# Reading the Interface of a Minibinder Against BABL1_gene_376

## The target and its site

The target is BABL1_gene_376, a UPF0102 family protein from Candidatus Dependentiae; the chain shown may be one domain of it. The site combines a helix running from Ile76 to Lys86, the loop from Gly87 to Tyr91, the strand residues Ile92 and Leu93, and a separate patch around Thr33, Lys34, Tyr35 and Asp46. It therefore offers greasy side chains, exposed backbone and charges of both signs.

Target sequence: MKDKITLGLEGENLVAQYLEDKGFEIIDKNYRTKYGEIDIIARNNDLISFVEVKLRQNPKFYLSDLISLSKQNKIIRTALNYTMVKGLSNYILRFDVALVEVFNDTVNINYIENAFTKLD

The binder is a 77-residue minibinder made of four helices.

Starting design: QEFDEEREERYAQQFMQMFYVLRDPEELEDFEELAEELDDEEAREYMKKALEAVKQGDLEQFVEYFRKYEEARAKAQ

Backbone model:
Amino acid sequence: MKDKITLGLEGENLVAQYLEDKGFEIIDKNYRTKYGEIDIIARNNDLISFVEVKLRQNPKFYLSDLISLSKQNKIIRTALNYTMVKGLSNYILRFDVALVEVFNDTVNINYIENAFTKLD
Amino acid sequence: QEFDEEREERYAQQFMQMFYVLRDPEELEDFEELAEELDDEEAREYMKKALEAVKQGDLEQFVEYFRKYEEARAKAQ
């Protein structure tokens, strides 16, 4: 079954596997605070990637239509909170977006490194 | 060399972002509560000093005390 709920659950698992294939260790999933949530947190050497996973079934949407500036700021604040709480400030932090693209019954991951980098 | 400079700039930007997040009163209050809950006295005192540096707008002192907080936390295991 390939409805949106199933694709959402499978999408996070696919992104986690994609990251592991790239040499990342998945160090947390669905990290949540009262200010926001991060879908996947992955580490590779001195790099920590905070990854937002989005289902994309319509190629006409821009990235900004998928993740608002307000949502980006919540993700960044939550990631900095995670970093401070876990003592990871010596790592380089990166904010990535993984688009799980479902077009014509195919599923692809479009992985966008450094999708956003700063608070406004 | 060139990579080292880019890396140091990234670290500086990250500490600046942490600093500005903590100047939000709700974030600062949350971390002040976290500091009072720390079991290790040395880590608690360095976190408090880092948060005071935030209040005074002193980025360099924030970086110094926050790094000491992390070191103390690691020793406490």
């Amino acid at each position: 079954m390939k409805d949106k709920i199933t694709l959402g659950l499978e999408g996070e698992n696919l992104v986690a596997q994609y990251l592991e294939d790239k040499g990342f260790e998945i160090i947390d999933k669905n990290y949540r605070t009262k200010y926001g949530e991060i879908d996947i947190i992955a580490r590779n050497n001195d790099l920590i990637s905070f990854v937002e996973v989005k289902l994309r079934q319509n190629p006409k949407f821009y990235l900004s239509d998928l993740i608002s500036l307000s949502k980006q700021n919540k993700i960044i604040r939550t990631a900095l909170n995670y970093t401070m709480v876990k003592g990871l400030s010596n790592y380089i932090l990166r904010f990535d977006v993984a688009l799980v693209e479902v077009f014509n019954d195919t599923v692809n991951i479009n992985y966008i490194e450094n999708a956003f980098t700063k608070l406004d | 060399q060139e990579f080292d400079e880019e890396r140091e700039e990234r670290y500086a930007q990250q500490f600046m972002q942490m600093f500005y997040v903590l100047r939000d009163p709700e974030e600062l209050e949350d971390f002040e509560e976290l500091a009072e809950e720390l079991d290790d006295e040395e880590a608690r005192e360095y976190m408090k000093k880092a948060l005071e540096a935030v209040k005074q707008g002193d980025l360099e002192q924030f970086v110094e005390y926050f790094r000491k907080y992390e070191e103390a936390r690691a020793k406490a295991q």

Nothing here was measured in a lab: the structures are computed, and each effect is called from how a structure prediction model rates the interface. The starting design is the first reference. A mutant that outperforms the reference replaces it; any other is set aside.

## The Asn90 loop and the end of the target's helix

Problem: On helix 1, swap tyrosine 11 to leucine; on helix 2, swap glutamate 27 to valine. How does the double mutant compare with the reference?

Solution: It outperforms the reference in silico by a large margin and becomes the new reference. Tyr11 hydrogen-bonds to the backbone of the target's Asn90 and packs against Asn90 and Ile92; Leu11 gives up the bond but keeps the packing. Val27 still rests on the target's Tyr35, as Glu27 does. Nearby, the binder's Arg7 gains a hydrogen bond to the Asn90 backbone and Glu26 a salt bridge with the target's Lys34. Greasy side chains probably suit these packing spots, but the pair doesn't show which swap matters more.

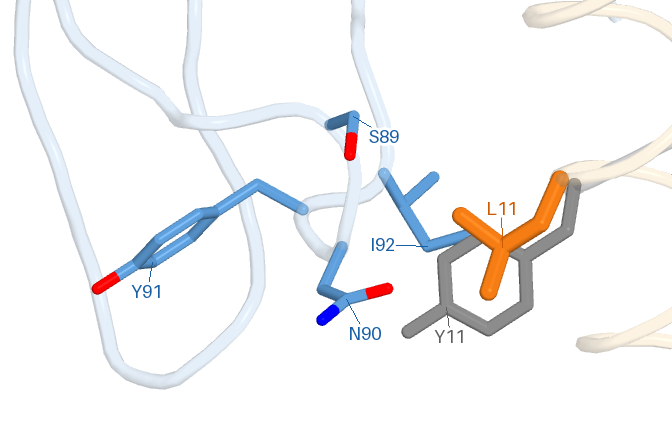
Tyrosine 11 to leucine, with the old side chain in gray, the new one in orange and the target's Ser89, Asn90, Tyr91 and Ile92 in blue. Dashes in these pictures mark polar contacts in a single prediction; a bond that most other predictions lack is treated as absent in the text.

Problem: Near the end of helix 4, swap arginine 73 to tyrosine. Does an aromatic ring serve as well here?

Solution: No, this mutant comes out behind in the prediction. Arg73 hydrogen-bonds to the backbone of the target's Val85 and Lys86 and packs along Lys86, whereas Tyr73 only grazes both. The binder's Arg67 also loses its hydrogen bond to Asn90. The likely reason is polarity: arginine has more hydrogen-bonding capacity to offer exposed backbone.

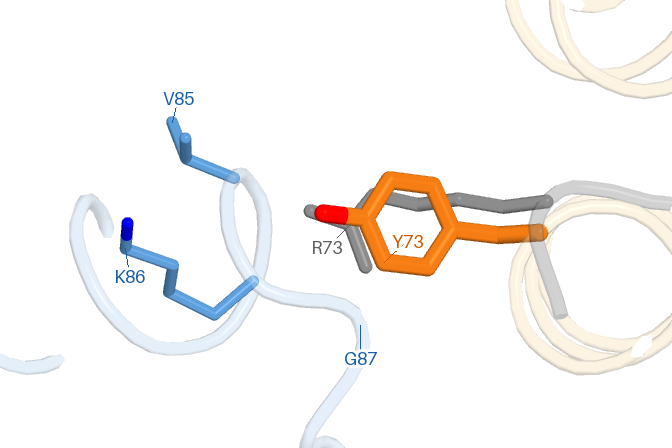
Arginine 73 to tyrosine, beside the target's Val85, Lys86 and Gly87.

Problem: Earlier on helix 4, swap phenylalanine 66 to leucine. Does losing the ring matter?

Solution: The swap is predicted to be neutral, so the reference stays. Phe66 packs on the target's Met84 and Ser89, while Leu66 keeps only Ser89. Elsewhere the binder's Gln14 gains packing on Ile92 and Met18 on Leu80, but Phe31 lets go of Val85. These small gains and losses may simply offset one another.

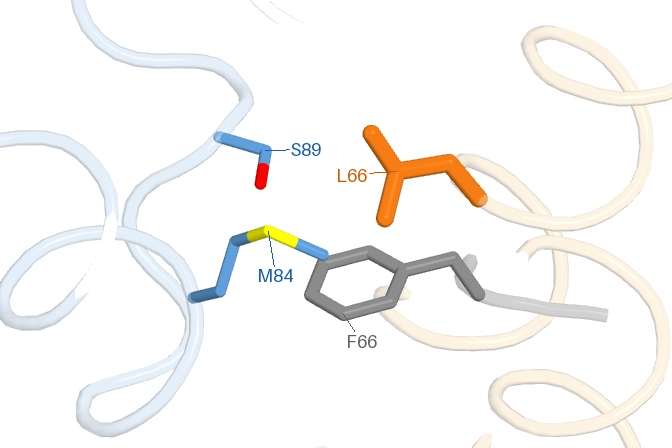
Phenylalanine 66 to leucine, beside the target's Met84 and Ser89.

## Helix 1 along the strand and the target's helix

Problem: Swap arginine 10 and leucine 22, both on helix 1, to serine. Can small polar side chains stand in?

Solution: A large predicted loss. In the reference, Arg10 packs on the target's Ile92 and hydrogen-bonds to the backbone of Leu93, and Leu22 packs on Met84. The mutant's modelled complex is too uncertain for its new contacts to be read. Serine is probably too small to replace either side chain, though the two effects can't be separated.

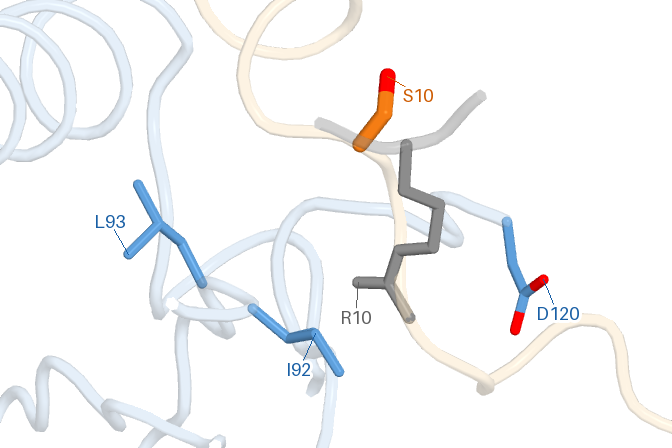
Arginine 10 to serine, beside the target's Ile92, Leu93 and Asp120.

Problem: Still on helix 1, swap glutamine 13 to methionine and leucine 22 to aspartate. What happens?

Solution: The mutant underperforms in silico, again by a wide margin. Gln13 has no lasting contact with the target to lose, while Leu22 packs on Met84. Once more the predicted pose is too unsure to interpret. A negative charge facing greasy Met84 is a plausible culprit, but Met13 can't be cleared.

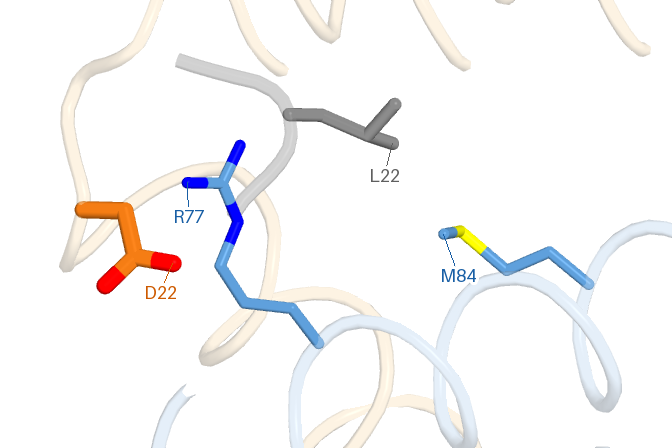
Leucine 22 to aspartate, laid onto the earlier design's pose beside the target's Arg77 and Met84.

Problem: Near the start of helix 1, swap arginine 7 to proline. What does the interface lose?

Solution: The swap is predicted to be deleterious. Arg7 forms a salt bridge with the target's Asp46, hydrogen-bonds to the backbone of Asn90 and packs on Ile92. Pro7 keeps only a faint touch on Ile92. Proline carries no charge to pair with Asp46, which likely accounts for at least part of the drop.

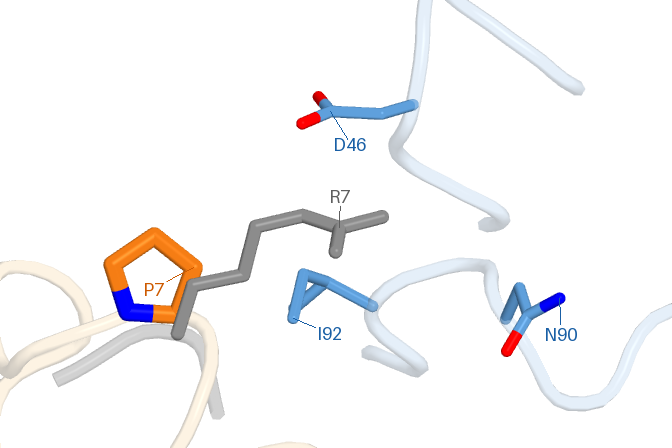
Arginine 7 to proline, beside the target's Asp46, Asn90 and Ile92.

## From Lys34 and Tyr35 across to the Asn90 loop

Problem: On helix 2, swap aspartate 30 to asparagine; on helix 4, swap arginine 73 to tyrosine again. Is the pair tolerated?

Solution: It is predicted to weaken binding. Asp30 has a salt bridge with the target's Lys34 and a hydrogen bond to Tyr35; Asn30 keeps the bond and packs on Tyr35, but, being neutral, can't form the salt bridge. Tyr73 again hardly reaches the target, here only Val85. Since that swap falls behind on its own, the share owed to Asn30 stays unknown.

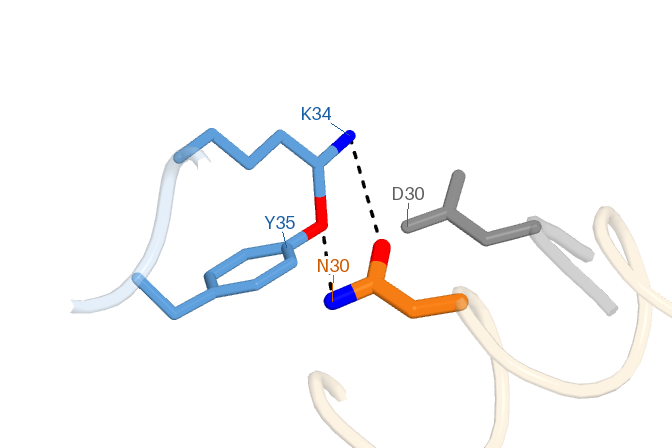
Aspartate 30 to asparagine, beside the target's Lys34 and Tyr35.

Problem: Swap leucine 11 back to tyrosine, leaving Val27 in place. Does the original residue do better now?

Solution: It comes out far behind in the prediction. Tyr11 actually touches more of the target, packing on Asn90, Tyr91 and Ile92 and hydrogen-bonding to the Asn90 backbone. Yet Arg7 loses its own bond to that backbone and its packing on Ile92, and Arg67 loses Asn90. The bulkier ring may crowd these neighbours. This single swap shows that leucine 11 itself is favored in the reference.

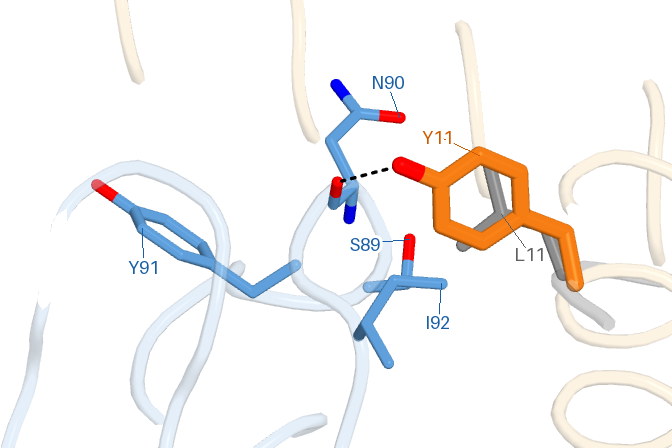
Leucine 11 to tyrosine, beside the target's Ser89, Asn90, Tyr91 and Ile92.

Problem: One turn along helix 1, swap phenylalanine 15 to arginine. Is a charged side chain acceptable here?

Solution: It is predicted to be beneficial, and the mutant becomes the reference. Phe15 packs on the target's Ser89; Arg15 merely brushes Asn90. The binder's Met18 shifts from Met84 to Leu80, Val21 reaches Leu119 and Glu26 packs on Tyr35, while Arg10 loses its bond to the Leu93 backbone and Leu22 leaves Met84. A polar side chain may fit better than a ring beside polar Ser89 and Asn90, but the contacts don't settle it.

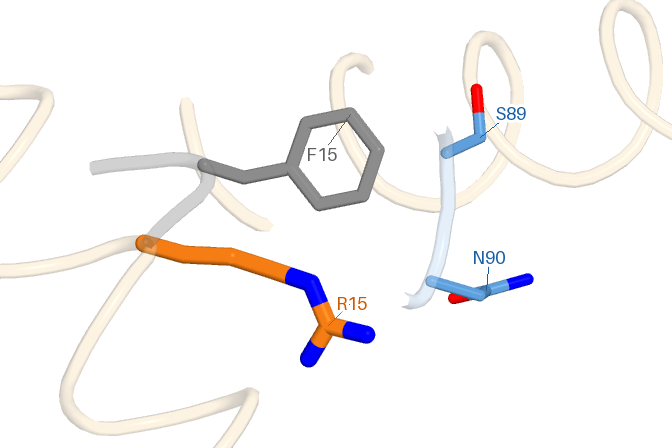
Phenylalanine 15 to arginine, beside the target's Ser89 and Asn90.

## Helices 2 and 4 over the target's helix

Problem: Swap leucine 11 to serine on helix 1 and phenylalanine 31 to isoleucine on helix 2. Can both positions shrink?

Solution: The prediction shows a large loss. Leu11 packs on the target's Asn90 and Ile92, and Phe31 on Leu80, Asn81 and Met84. The mutant's pose is too doubtful to show what replaces them. Both new side chains are smaller, so lost packing is a fair guess, with the blame unassigned.

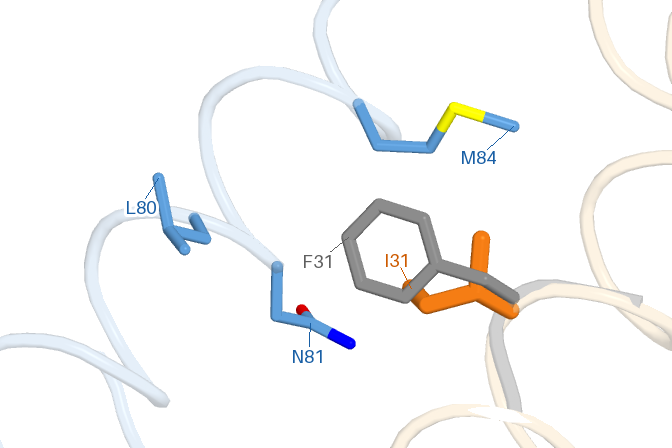
Phenylalanine 31 to isoleucine, laid onto the earlier design's pose beside the target's Leu80, Asn81 and Met84.

Problem: Swap glutamine 17 to methionine on helix 1 and aspartate 30 to tryptophan on helix 2. Is giving up a charge worthwhile?

Solution: The double mutant outperforms the reference in silico and takes its place. Gln17 only skims the target's Thr117, Lys118 and Leu119, whereas Met17 packs on Ile76. Asp30 gives up its salt bridge with Lys34 and its bond to Tyr35; Trp30 instead packs on Thr33, Tyr35, Arg77 and Asn81. The binder's Asp24 also loses its salt bridge with Arg77. Broader packing probably outweighs the lost polar contacts, though credit belongs to the pair.

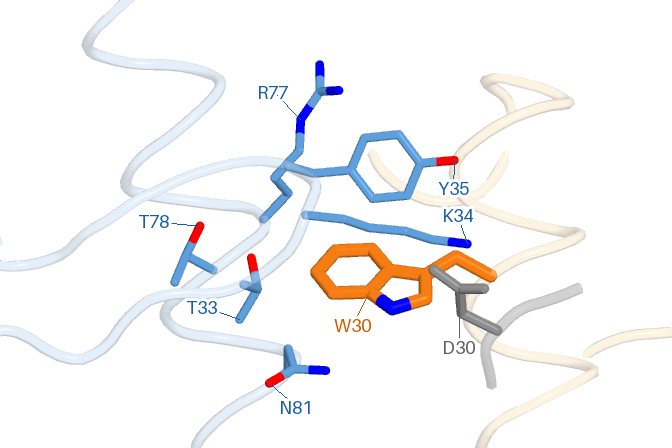
Aspartate 30 to tryptophan, beside the target's Thr33, Lys34, Tyr35, Arg77, Thr78 and Asn81.

Problem: Swap phenylalanine 31 to methionine, together with arginine 73 to tyrosine. Does a flexible greasy side chain replace the ring?

Solution: The mutant falls far behind in the prediction. Met31 holds the target's Asn81 and Met84 and adds Val85, but loses Leu80. Arg73's bond to the Met84 backbone gives way to a Tyr73 bond to the Lys86 backbone, with packing on Lys86 and Gly87. Met17 drops Ile76, and the binder's Leu34 and Leu38 drop Met84. That scattered loss of greasy packing may matter most; the pair leaves each swap's share open.

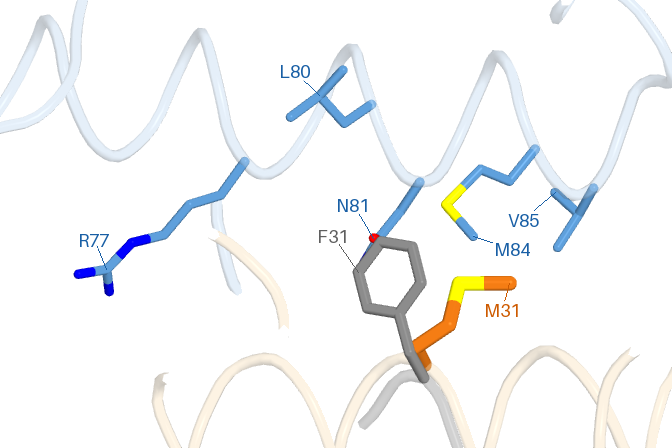
Phenylalanine 31 to methionine, beside the target's Arg77, Leu80, Asn81, Met84 and Val85.

Problem: On helix 4, swap glutamate 70 to aspartate and arginine 73 to methionine. Does the helix keep its grip?

Solution: Less well: the pair is predicted to weaken binding. Glu70 packs on the target's Ser89, and Asp70 hydrogen-bonds to it instead. Arg73 bonds to the Met84 backbone, while Met73 barely meets Met84 and Gly87. Methionine's side chain can't supply arginine's hydrogen bonds, a likely contributor, although Asp70 is not ruled out.

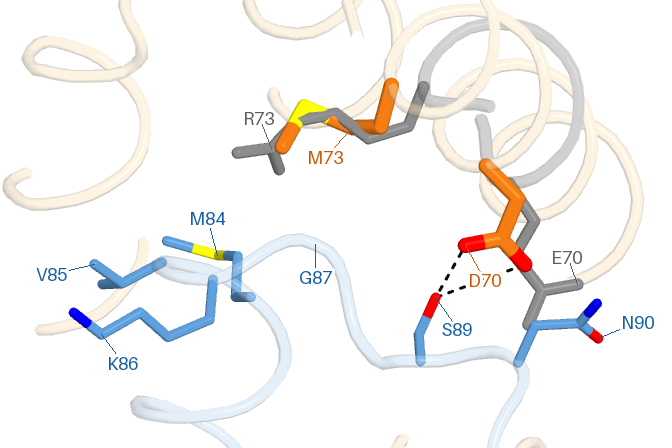
Arginine 73 to methionine and glutamate 70 to aspartate, beside the target's Met84, Val85, Lys86, Gly87, Ser89 and Asn90.

Problem: Swap phenylalanine 31 to leucine on helix 2 and methionine 47 to glutamine on helix 3. What becomes of the packing?

Solution: A large predicted loss follows. Phe31 covers the target's Leu80, Asn81 and Met84; Leu31 keeps Met84 alone. Met47 packs on Met84 too, but Gln47 finds no lasting contact. Smaller size at one position and added polarity at the other both plausibly hurt, in unknown proportion.

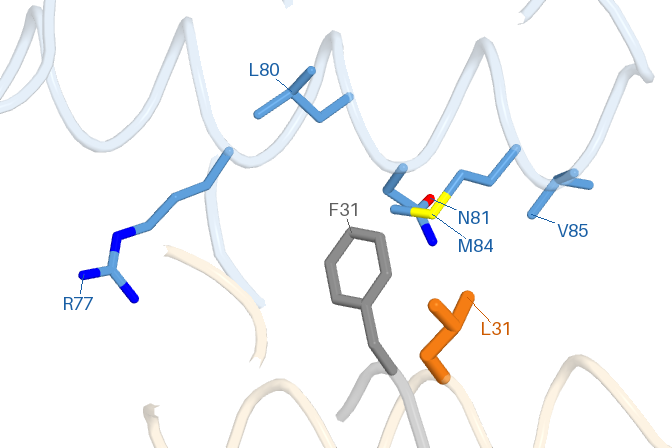
Phenylalanine 31 to leucine, beside the target's Arg77, Leu80, Asn81, Met84 and Val85.

Problem: Swap valine 27 on helix 2 and tyrosine 69 on helix 4, both to tryptophan. Does more aromatic surface help?

Solution: It underperforms in silico, and badly. The new side chains do make contact: Trp27 packs on the target's Tyr35, Arg77 and Asn81, where Val27 only touches Arg77, and Trp69 packs on Met84. But Trp30 loses Arg77, Phe31 loses Leu80 and Leu34 loses Met84. Added bulk may displace side chains already in place.

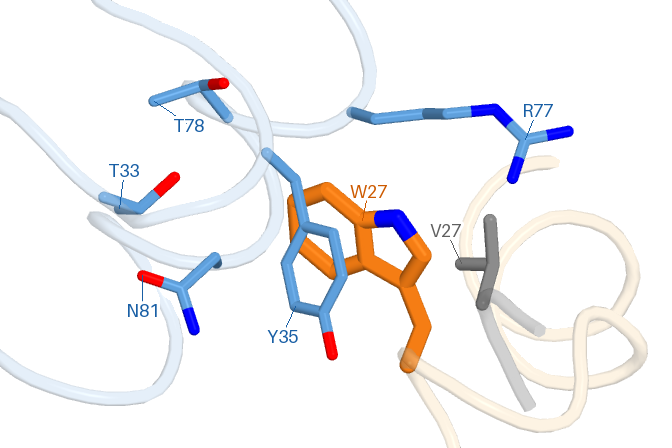
Valine 27 to tryptophan, beside the target's Thr33, Tyr35, Arg77, Thr78 and Asn81.

## Asp46, Met84 and Arg77

Problem: On helix 1, swap arginine 7 to glutamate and methionine 18 to leucine. What does reversing a charge do?

Solution: The mutant is predicted to bind far more weakly. Arg7 pairs with the target's Asp46 and bonds to the Asn90 backbone; Glu7 puts a like charge near Asp46. Leu18 packs on Leu80 just as Met18 does. Repulsion at Asp46 is the likelier cause, though the swaps were not tested apart.

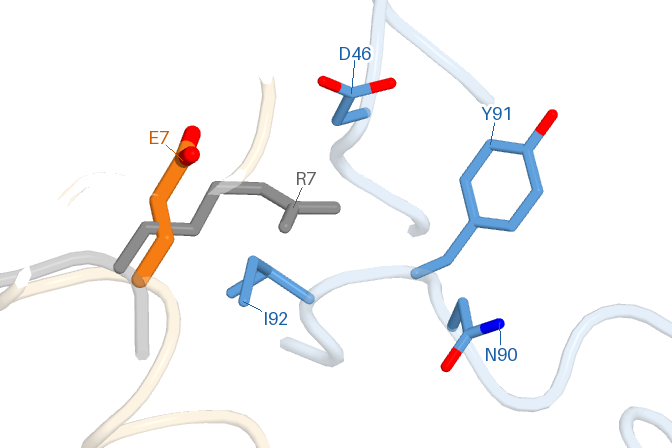
Arginine 7 to glutamate, beside the target's Asp46, Asn90, Tyr91 and Ile92.

Problem: Swap leucine 34 to phenylalanine on helix 2 and glutamate 70 to arginine on helix 4. Is there room for both?

Solution: The prediction puts this pair far behind. Locally little looks wrong: Phe34 still packs on the target's Met84, and Arg70 still packs on Ser89 while gaining a bond to Asn90. Farther off, Leu11 loses Asn90, Trp30 loses Thr33 and Phe31 loses Asn81. The contacts don't fully explain so large a drop.

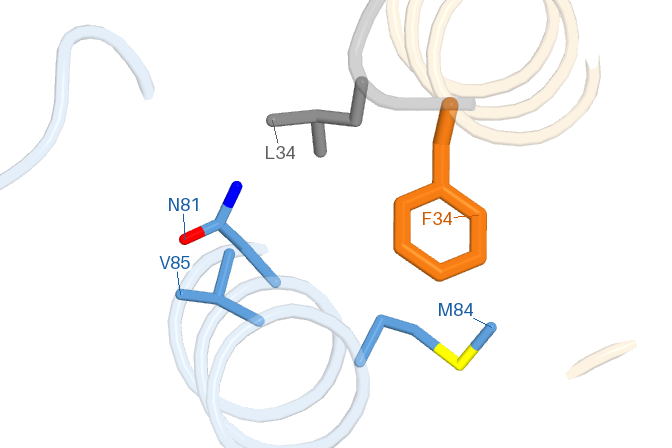
Leucine 34 to phenylalanine, beside the target's Asn81, Met84 and Val85.

Problem: Late in helix 1, swap valine 21 to leucine. Does one extra carbon matter?

Solution: It does, as the swap is predicted to be deleterious. Val21 packs on the target's Arg77 and Leu80; Leu21 packs on Ile76 instead. Arg7 regains packing on Ile92, which doesn't make up the difference. The larger side chain may not fit the same spot.

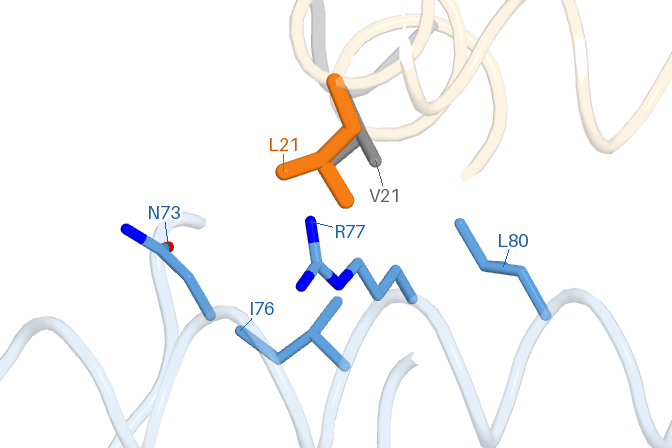
Valine 21 to leucine, beside the target's Asn73, Ile76, Arg77 and Leu80.

The last reference, carrying Leu11, Arg15, Met17, Val27 and Trp30, is therefore the best design overall, with a large predicted gain over the start.

Final design: QEFDEEREERLAQQRMMMFYVLRDPEVLEWFEELAEELDDEEAREYMKKALEAVKQGDLEQFVEYFRKYEEARAKAQ

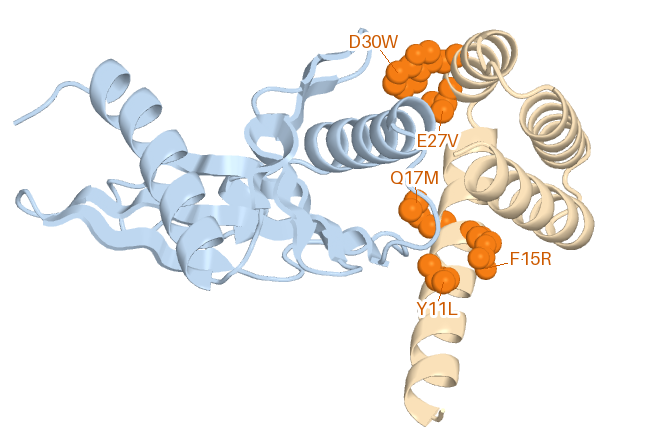
The whole final complex, with the target in pale blue, the binder in pale orange and the side chains that differ from the start as orange spheres.

## What this target wants from a binder

The predictions favor a positive charge at binder position 7, facing the target's Asp46: proline there falls behind alone, and glutamate does so in a pair. At position 11, beside Asn90 and Ile92, they favor leucine; tyrosine loses clearly on its own despite its extra contacts. Arginine outperforms phenylalanine at 15, and valine outperforms leucine at 21.

Over the target's helix, greasy packing looks central. Phe31 is best left alone, since isoleucine, methionine and leucine all fall far behind, though always alongside a second swap. Trp30 and Met17 are favored together, spanning Tyr35, Arg77, Asn81 and Ile76. Leu22 and Met47 also seem worth keeping greasy, on evidence from pairs only. Position 66 is more forgiving, at least in the early reference where leucine was tried.

Near the end of the target's helix, arginine 73 is favored for its hydrogen bonds to exposed backbone: tyrosine falls behind alone, and methionine does so in a pair. What to avoid, then, is negative charge near Asp46, small or polar replacements where the binder packs on Met84, and extra bulk where the packing is already settled. A new contact is not a gain if its neighbours lose theirs.